Substitutions in a nanobody designed against a HepT-like protein

The target was a HepT-like domain-containing protein from Nitrospirota, or possibly one domain of it.

Target sequence: MKRQRIPDLISEIKDEFNIIGILVSDIKETSNELPKSQKKKRIYEESLALKLHNFYTGCERIFQKIADDINGGVPHSIDWHKRLLKSMSLEIEKIRPSVISKETAKALEEYLAFRHVVRNIYGFEIDSERLHRLIEKLDGTYKMMKKEIDAFVDFLRELSE

Starting nanobody, numbered sequentially along the chain: QVQLVESGGGLVRTGGSLRLSCAASGSSGRPLIFKWYRQAPGLQREWIATIYSEGLIKYASSVEGRFTGSRENEETVYLYLNNLEPEDTAVYYCEVFVYGQGETYWGQGTQVTVSS

Folding the sequences together gives this model.
């Protein structure tokens, strides 16, 4: 990685996390306003499902930036989304430490799997129980990921020392 | 939850060596990142080394080649201070980050004094 890129990468990571943080708050607020009417409830759940899709997409953008600048690029296989996520929980010997813990990667894998289902449903039908379980875990997953990526940002600063 | 004990500071002559120790307990088997800092009187705290859970070690340019970190086990690291100069006189601090919890812990510091 070019050392001139380090400040830009740090800024890009921080900017994306600000956007993700706003989205996490929005999901919480939308979930708290869930109507009891079955028809209106389904409309809110569709909105929440799209927002969860966007949450994982934001996390993935961070991982793509790290892979591009440090790993030598994103994986090129059909399953590249899963391989990218897994790679963030692994160190690369003599290059970089793990970006996130294996525990955080496992939690995020549930959001990736949910995103895949949402994209591929013809006639769009949402598993309400799964949706709400993921929303319940969201704040904890986001906060843990944020702290771990902040520790990785410290590694990036050490590279420029 | 995590408890952090530093030791190994003391008074040493120019050109001497010391071994600092940082022992953490209570991590519940989670990976730990250890960092060493120092703070000389009247100066800002300075990062000097990071010891990652899987063995990667990064050093500040000011100490690279003279200081050596090592990890004895999951919860104990050392910092070997070699060829010490009076400018290395400072309180040396250990910081620990606990993966999976996202918590950071600090030691109380250990004084290193290098005399002429």
């Amino acid at each position: 990685m070019k050392r001139q890129r380090i400040p830009d990468l740090i800024s890009e990571i921080k900017d994306e996390f600000n956007i993700i943080g706003i989205l996490v708050s929005d999901i919480k607020e939308t979930s708290n306003e869930l109507p009891k009417s079955q028809k209106k409830k389904r409309i809110y759940e569709e909105s929440l499902a799209l927002k969860l899709h966007n949450f994982y997409t934001g996390c993935e953008r961070i991982f793509q930036k790290i892979a591009d600048d440090i790993n030598g690029g994103v994986p090129h296989s059909i399953d590249w989304h899963k391989r990218l996520l897994k790679s963030m929980s692994l160190e690369i010997e003599k290059i970089r430490p793990s970006v996130i813990s294996k525990e955080t990667a496992k939690a995020l894998e549930e959001y990736l799997a949910f995103r895949h289902v949402v994209r591929n449903i013809y006639g769009f039908e949402i598993d309400s129980e799964r949706l709400h379980r993921l929303i319940e875990k969201l704040d904890g997953t986001y906060k843990m990921m944020k702290k771990e990526i902040d520790a990785f940002v410290d590694f990036l600063r050490e590279l420029s020392e | 939850q995590v408890q952090l004990v530093e030791s190994g500071g003391g008074l040493v002559r120019t050109g001497g060596s010391l071994r600092l120790s940082c022992a953490a307990s209570g991590s519940s088997g989670r990976p730990l990142i250890f960092k060493w800092y120092r703070q000389a009187p009247g100066l800002q705290r300075e990062w000097i080394a990071t010891i990652y859970s899987e063995g990667l070690i990064k050093y500040a340019s000011s100490v690279e080649g003279r200081f050596t970190g090592s990890r004895e086990n999951e919860e104990t690291v050392y910092l070997y201070l070699n060829n010490l100069e009076p400018e290395d006189t400072a309180v040396y601090y250990c910081e620990v980050f606990v993966y999976g919890q996202g918590e950071t812990y600090w030691g109380q510091g250990t004084q290193v004094t290098v005399s002429s």

All structures and outcomes described here were predicted computationally, and none was verified by experiment.

The starting nanobody served as the template for S28G+E54S+Q101T. Its S28 in CDR1 and Q101 in CDR3 had no steady contact with the target, while E54 in CDR2 lay against the like-charged target residue E91. The variant scored far below the template and had no reliable binding pose. Removing an acid from beside another acid should ease repulsion, so charge did not explain the loss, and no single substitution could be blamed.

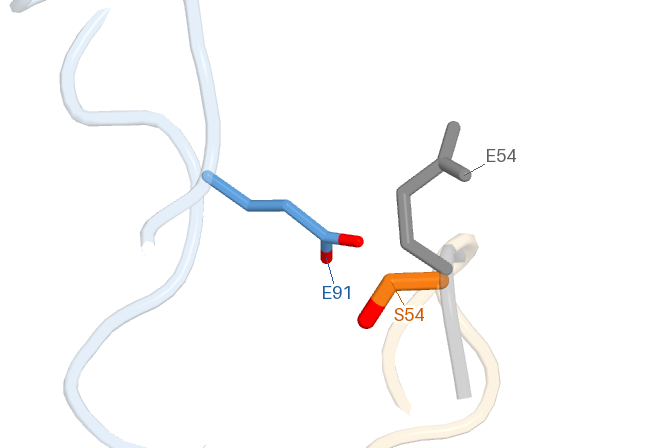
E54S near target E91, laid onto the template's pose, with the old side chain gray, the new one orange and the target's residues blue. Throughout, dashed lines are the polar contacts of just the one model drawn; some don't hold up in repeat predictions, and the text doesn't count them.

K58L changed a CDR2 lysine that rested against target E158. It was predicted to be very damaging, and the nanobody could no longer be placed with confidence. Leucine keeps a hydrocarbon surface but has no positive charge, which may have mattered beside a glutamate.

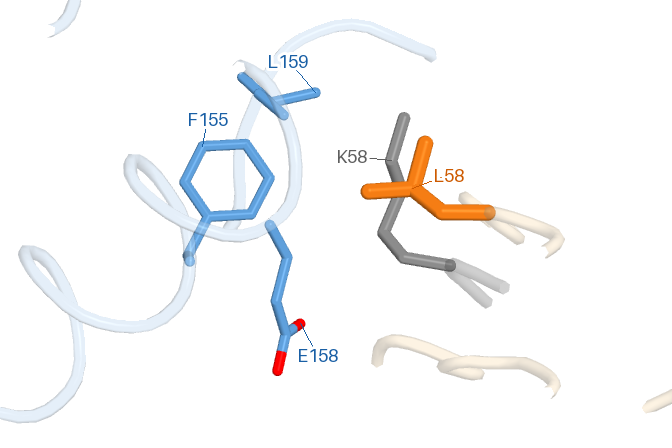
K58L with target F155, E158 and L159.

G55D+L56I+Y99R altered CDR2 and CDR3 together. In the template, G55 made no lasting contact, L56 touched target F155, and Y99 hydrogen-bonded to the backbone of target S98 while lying against S101 and E148. The variant was far superior by the score and became the template. I56 kept the contact with F155 and also reached target E91, K94, R96 and P97. R99 retained the backbone bond and formed another hydrogen bond to S98, while D55 settled against target E93, despite the like charge of that residue and of nearby E91.

Elsewhere, the nanobody's Y52 gained a hydrogen bond to the backbone of target F155, its S53 gained one to target E91, and its E103 formed a salt bridge with target K147. Nanobody E54 no longer leaned on E91. The branched isoleucine may have fitted better between the target's loop and helix, and arginine may have suited the acidic surroundings, but their contributions could not be separated.

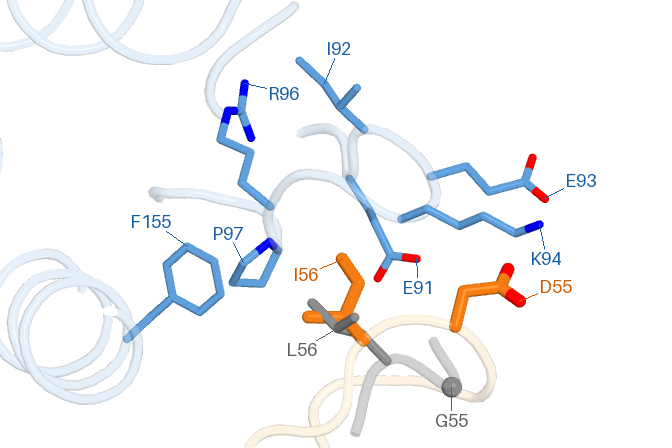
L56I and G55D with target E91, E93, K94, R96, P97 and F155.

K58L was then made in the new template, where the lysine lay across target F155, E158 and L159. The variant was plainly inferior by the score and was set aside. Leucine touched the same residues, and the nanobody's K35 gained a salt bridge with target E158. Since the packing partners were unchanged and leucine had fared poorly in both backgrounds, the lysine's charge or flexibility probably contributed something that hydrophobic contact could not replace.

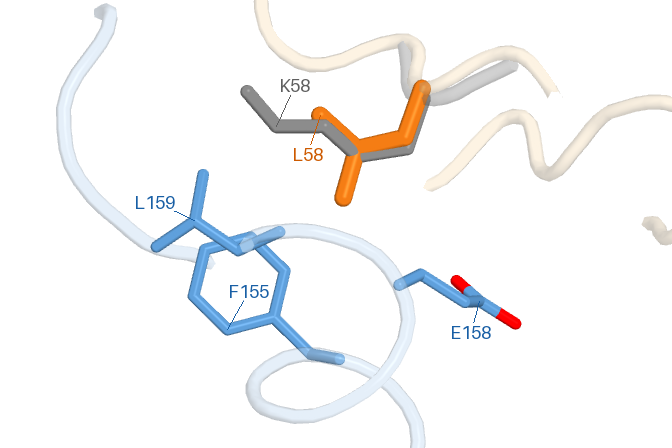
K58L in the updated template, with target F155, E158 and L159.

In R30K+F97Y+R99N, the replaced residues were R30 in CDR1, which grazed target E103, F97 in CDR3, which lay on target K147, E148 and A151, and R99, the hydrogen-bond partner of target S98. The combination was expected to hurt greatly, and no dependable pose emerged. Asparagine may have been too short to reach S98, or the tyrosine hydroxyl may have sat poorly against the helix.

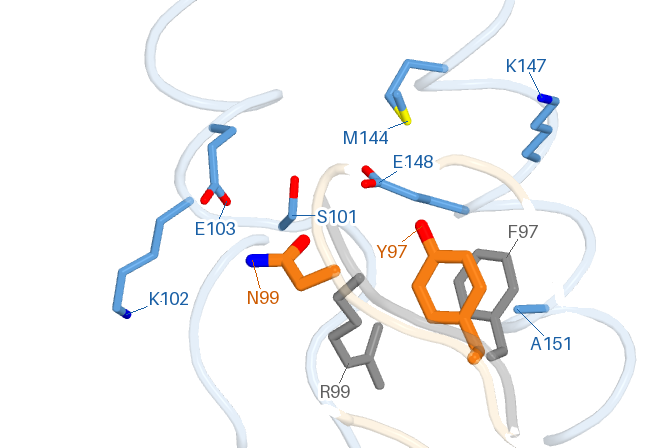
F97Y and R99N laid onto the template's pose, with target residues including S101, E103, K147, E148 and A151.

S28T added a methyl group to a CDR1 serine that had no regular contact with the target. This variant scored far below the template. Threonine made no steady contact either, so the interface offered no explanation, although an effect on the shape of the loop was possible.

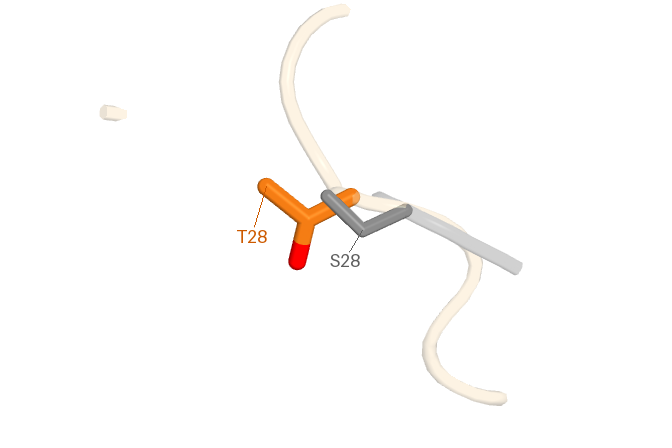
S28T, with no target residue close enough to be drawn.

Y52I+F97Y+G100Y involved the center of the interface. The template's Y52 lay against target P97, F155 and E158 and hydrogen-bonded to both E158 and the F155 backbone. F97 covered target K147, E148 and A151, and G100 bonded through its backbone to target E148. The prediction was of severe damage, with no trustworthy arrangement of the two proteins. Isoleucine could not supply the tyrosine's side-chain hydrogen bonds, though either CDR3 substitution might also have been responsible.

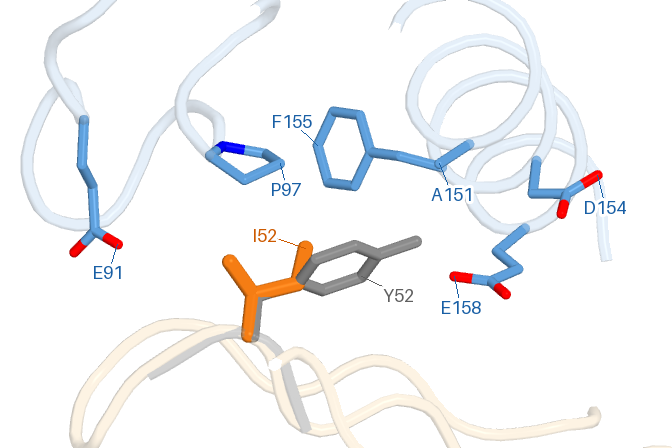
Y52I laid onto the template's pose, with target residues including P97, F155 and E158.

S53G+K58S+F97W replaced the serine bonded to target E91, the lysine spanning target F155, E158 and L159, and the phenylalanine next to target A151. By the score it was far inferior to the template, and its position on the target was uncertain. The two CDR2 substitutions removed a hydroxyl and a long charged side chain, while tryptophan demanded more room against the helix. Any of these could have unsettled the complex.

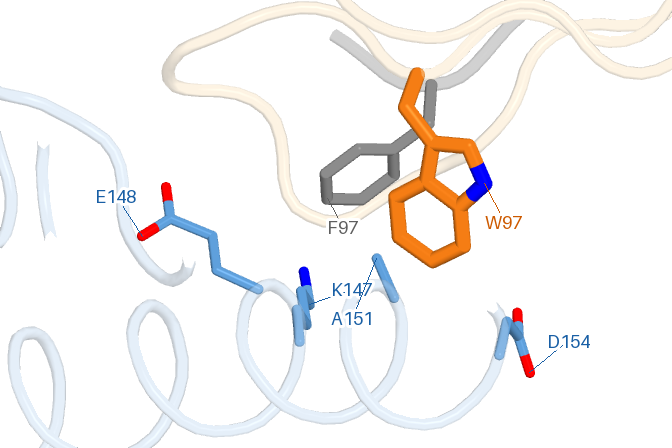
F97W laid onto the template's pose, with target K147, E148, A151 and D154.

I33V+S53Y+G102V touched all three binding loops. Nanobody I33 had only brushed target A151, and G102 had similarly light contact with target M144 and K147, whereas S53 held its hydrogen bond to target E91. The variant fell far below the template in score and yielded no convincing pose. Tyrosine retains a hydroxyl but carries it much farther from the backbone, probably too far to reproduce the serine's bond. The two valines remained possible causes as well.

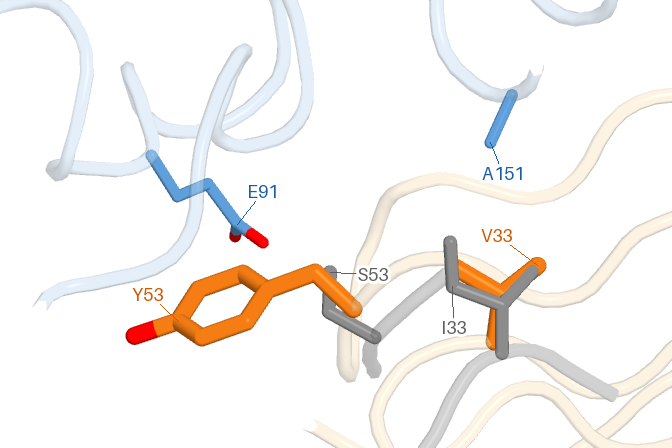
S53Y and I33V laid onto the template's pose, with target E91 and A151.

G100W acted alone on the CDR3 glycine whose backbone bonded to target E148. It was expected to hurt substantially, and the model found no reliable way to dock the nanobody. A backbone hydrogen bond requires close approach, which a bulky indole could obstruct. Glycine may also have allowed a turn that other residues adopt less readily. Both explanations fitted the earlier variant with tyrosine here.

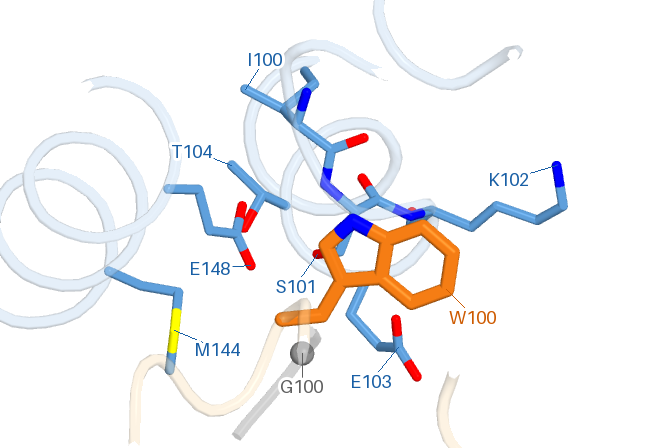
G100W laid onto the template's pose, with target residues including S101, E103, M144 and E148.

K58M+R99S+G102M exchanged the lysine beside target E158, the arginine bonded to target S98 and the glycine at the edge of target M144 and K147. Together these were predicted to be highly damaging, leaving the pose unresolved. The variant had lost two positive charges facing a largely acidic surface. Methionine resembles lysine in shape and flexibility, so the result was compatible with a need for charge at position 58, though it did not isolate that effect.

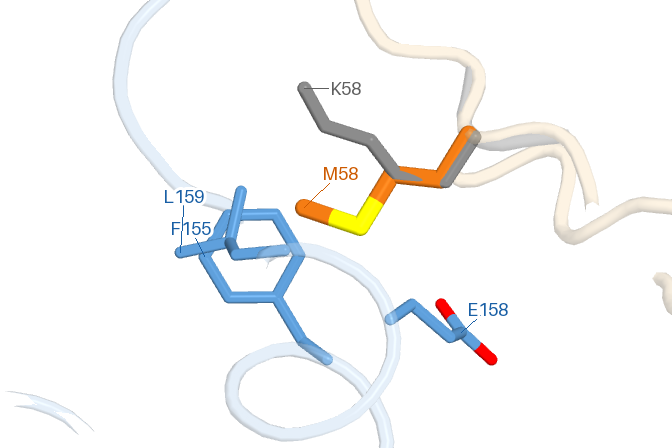
K58M laid onto the template's pose, with target F155, E158 and L159.

F97V tested by itself the ring that lay over target K147, E148 and A151. The variant scored much lower than the template, with no credible pose. Valine is also hydrophobic, but was probably too short to cover the small alanine and the hydrocarbon portions of the neighboring charged side chains. Because variants carrying tyrosine or tryptophan had also done badly, albeit with other substitutions, the site may have required a close match to phenylalanine.

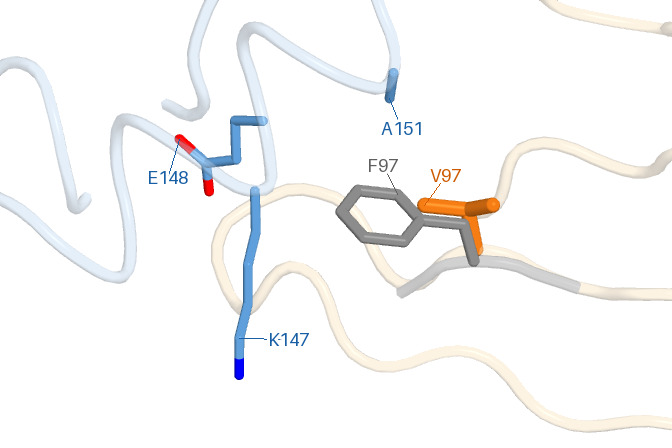
F97V laid onto the template's pose, with target K147, E148 and A151.

I33T+Y52F+R99I changed the isoleucine that skimmed target A151, the tyrosine bonded to target F155 and E158, and the arginine bonded to target S98. It proved far inferior by the score, and no binding mode could be assigned confidently. Phenylalanine preserved the ring at position 52 but lacked the hydroxyl, and isoleucine at 99 had no polar group. Lost hydrogen bonds were therefore a plausible cause, though their location could not be established.

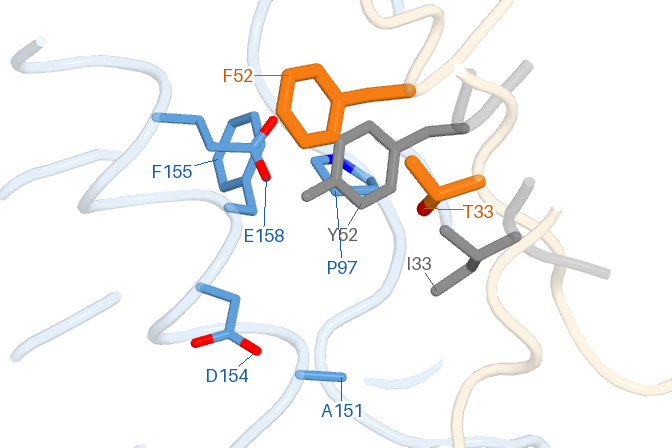
Y52F and I33T with target P97, A151, D154, F155 and E158.

S53H replaced only the CDR2 serine that hydrogen-bonded to target E91. A large loss in score followed, and the predicted complex was no longer dependable. Histidine can donate a hydrogen bond, so polarity alone was apparently insufficient. Considered with the glycine and tyrosine variants, this suggested that the position needed a donor on a short side chain.

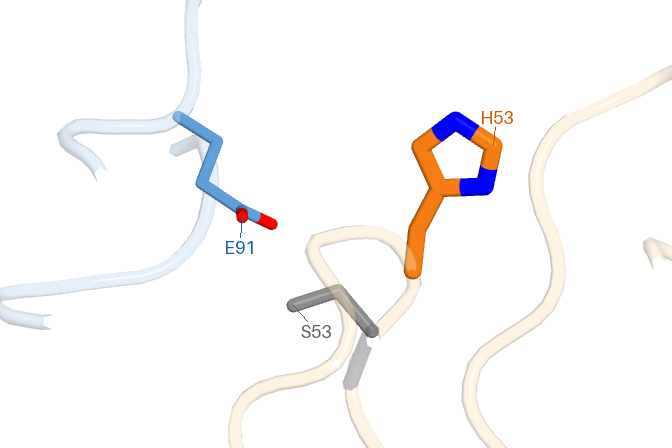
S53H laid onto the template's pose, with target E91.

Y59H+Q101W+G102I concerned the margins of the interface. The nanobody's Y59 in CDR2 just reached target E161, its Q101 just reached M144, and its G102 lightly touched M144 and K147. The set was predicted to be strongly damaging and produced no well-defined pose. Such faint contacts did not account for so large a loss. Added bulk may have distorted CDR3, as it might have in the variants with valine or methionine at 102.

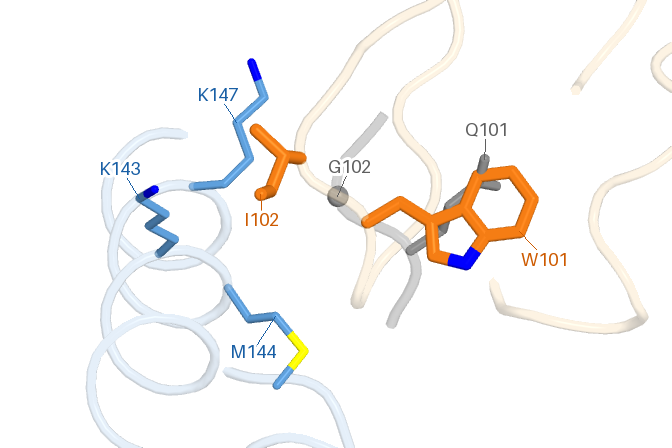
G102I and Q101W with target K143, M144 and K147.

Y52V+S53F+R99L substituted the residues that hydrogen-bonded to target F155 and E158, to E91, and to S98, respectively. The variant scored well below the template, a large drop, and could not be positioned reliably. All three new side chains were nonpolar, so they probably left the target's polar groups without partners while also changing the fit.

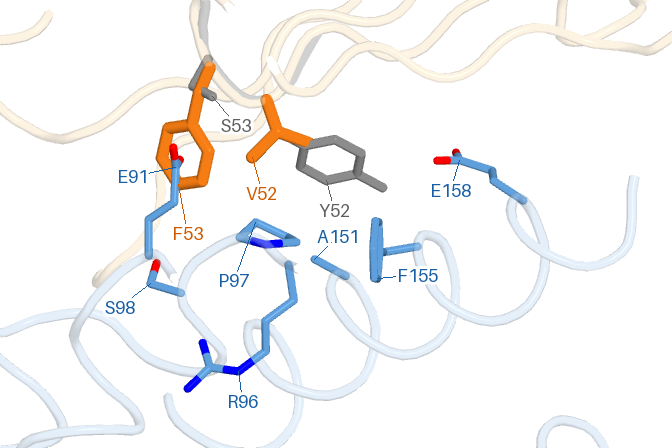
Y52V and S53F laid onto the template's pose, with target residues including E91, P97, F155 and E158.

I33S+R99K+G100L altered the light contact with target A151, the bonds to target S98 and the glycine bonded to target E148. This combination was expected to hurt severely, and its pose was again in doubt. Lysine kept the charge at 99 but not arginine's hydrogen-bonding geometry. However, leucine at 100 could have been sufficient to cause the loss, given the result with tryptophan alone, so little could be concluded about lysine.

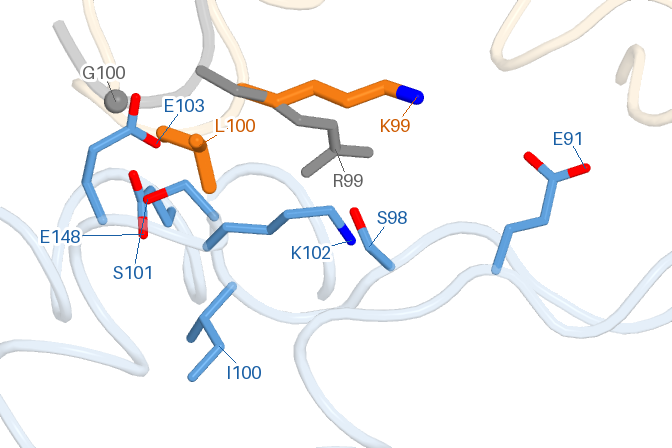
G100L and R99K laid onto the template's pose, with target residues including S98, S101, E103 and E148.

P31D replaced a CDR1 proline that had no persistent contact with the target. It was predicted to be clearly advantageous and was carried forward. The aspartate made no steady contact either. Nanobody D55 gained a contact with target K94, while R99 lost its additional hydrogen bond to target S98 and nanobody E103 lost its salt bridge with target K147. These shifts did not readily explain the gain, which may have come from freeing the CDR1 backbone from the proline ring.

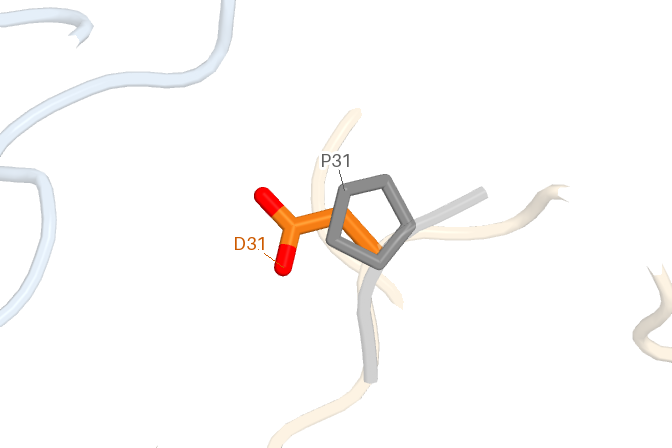
P31D, with no target residue close enough to be drawn.

The best design overall thus carried P31D+G55D+L56I+Y99R. It scored far above the starting nanobody, and its interface was predicted with confidence.

Final sequence: QVQLVESGGGLVRTGGSLRLSCAASGSSGRDLIFKWYRQAPGLQREWIATIYSEDIIKYASSVEGRFTGSRENEETVYLYLNNLEPEDTAVYYCEVFVRGQGETYWGQGTQVTVSS

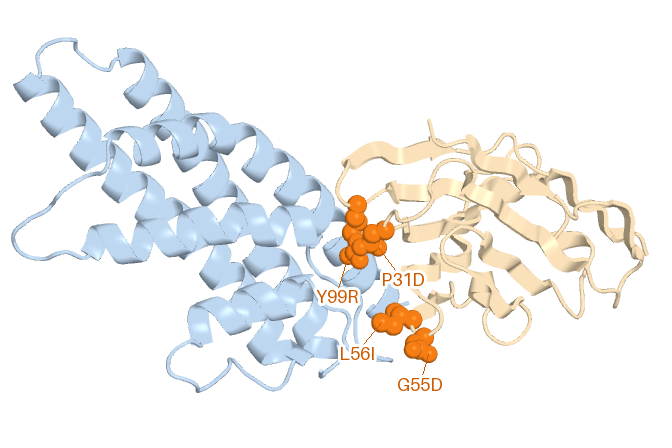
The final complex, with the target pale blue, the nanobody pale orange and the side chains that differ from the start shown as orange spheres.

The predictions favored a binder that covered the target's helix from K147 to E158 together with the loop from E91 to S98. Single substitutions gave the firmest support, pointing to a small hydrogen-bond donor at nanobody position 53 for target E91, a long positive side chain at 58 beside F155 and E158, phenylalanine at 97 over A151, and glycine at 100 next to E148. Evidence from combined substitutions also favored tyrosine at 52 for its ring and hydrogen bonds, isoleucine at 56 against target P97 and F155, and arginine at 99 by target S98. Nanobody K35, paired with target D154, and W47 and T50, both contacting E158, completed the modeled interface but were never varied.

The predictions argued against removing the charge at 58, replacing the hydrogen-bonding residues of CDR2 with nonpolar ones, and adding bulk at 53 or in the glycine-rich stretch of CDR3. They also showed sensitivity to CDR1 residues away from the target, preferring serine to threonine at 28 and aspartate to proline at 31.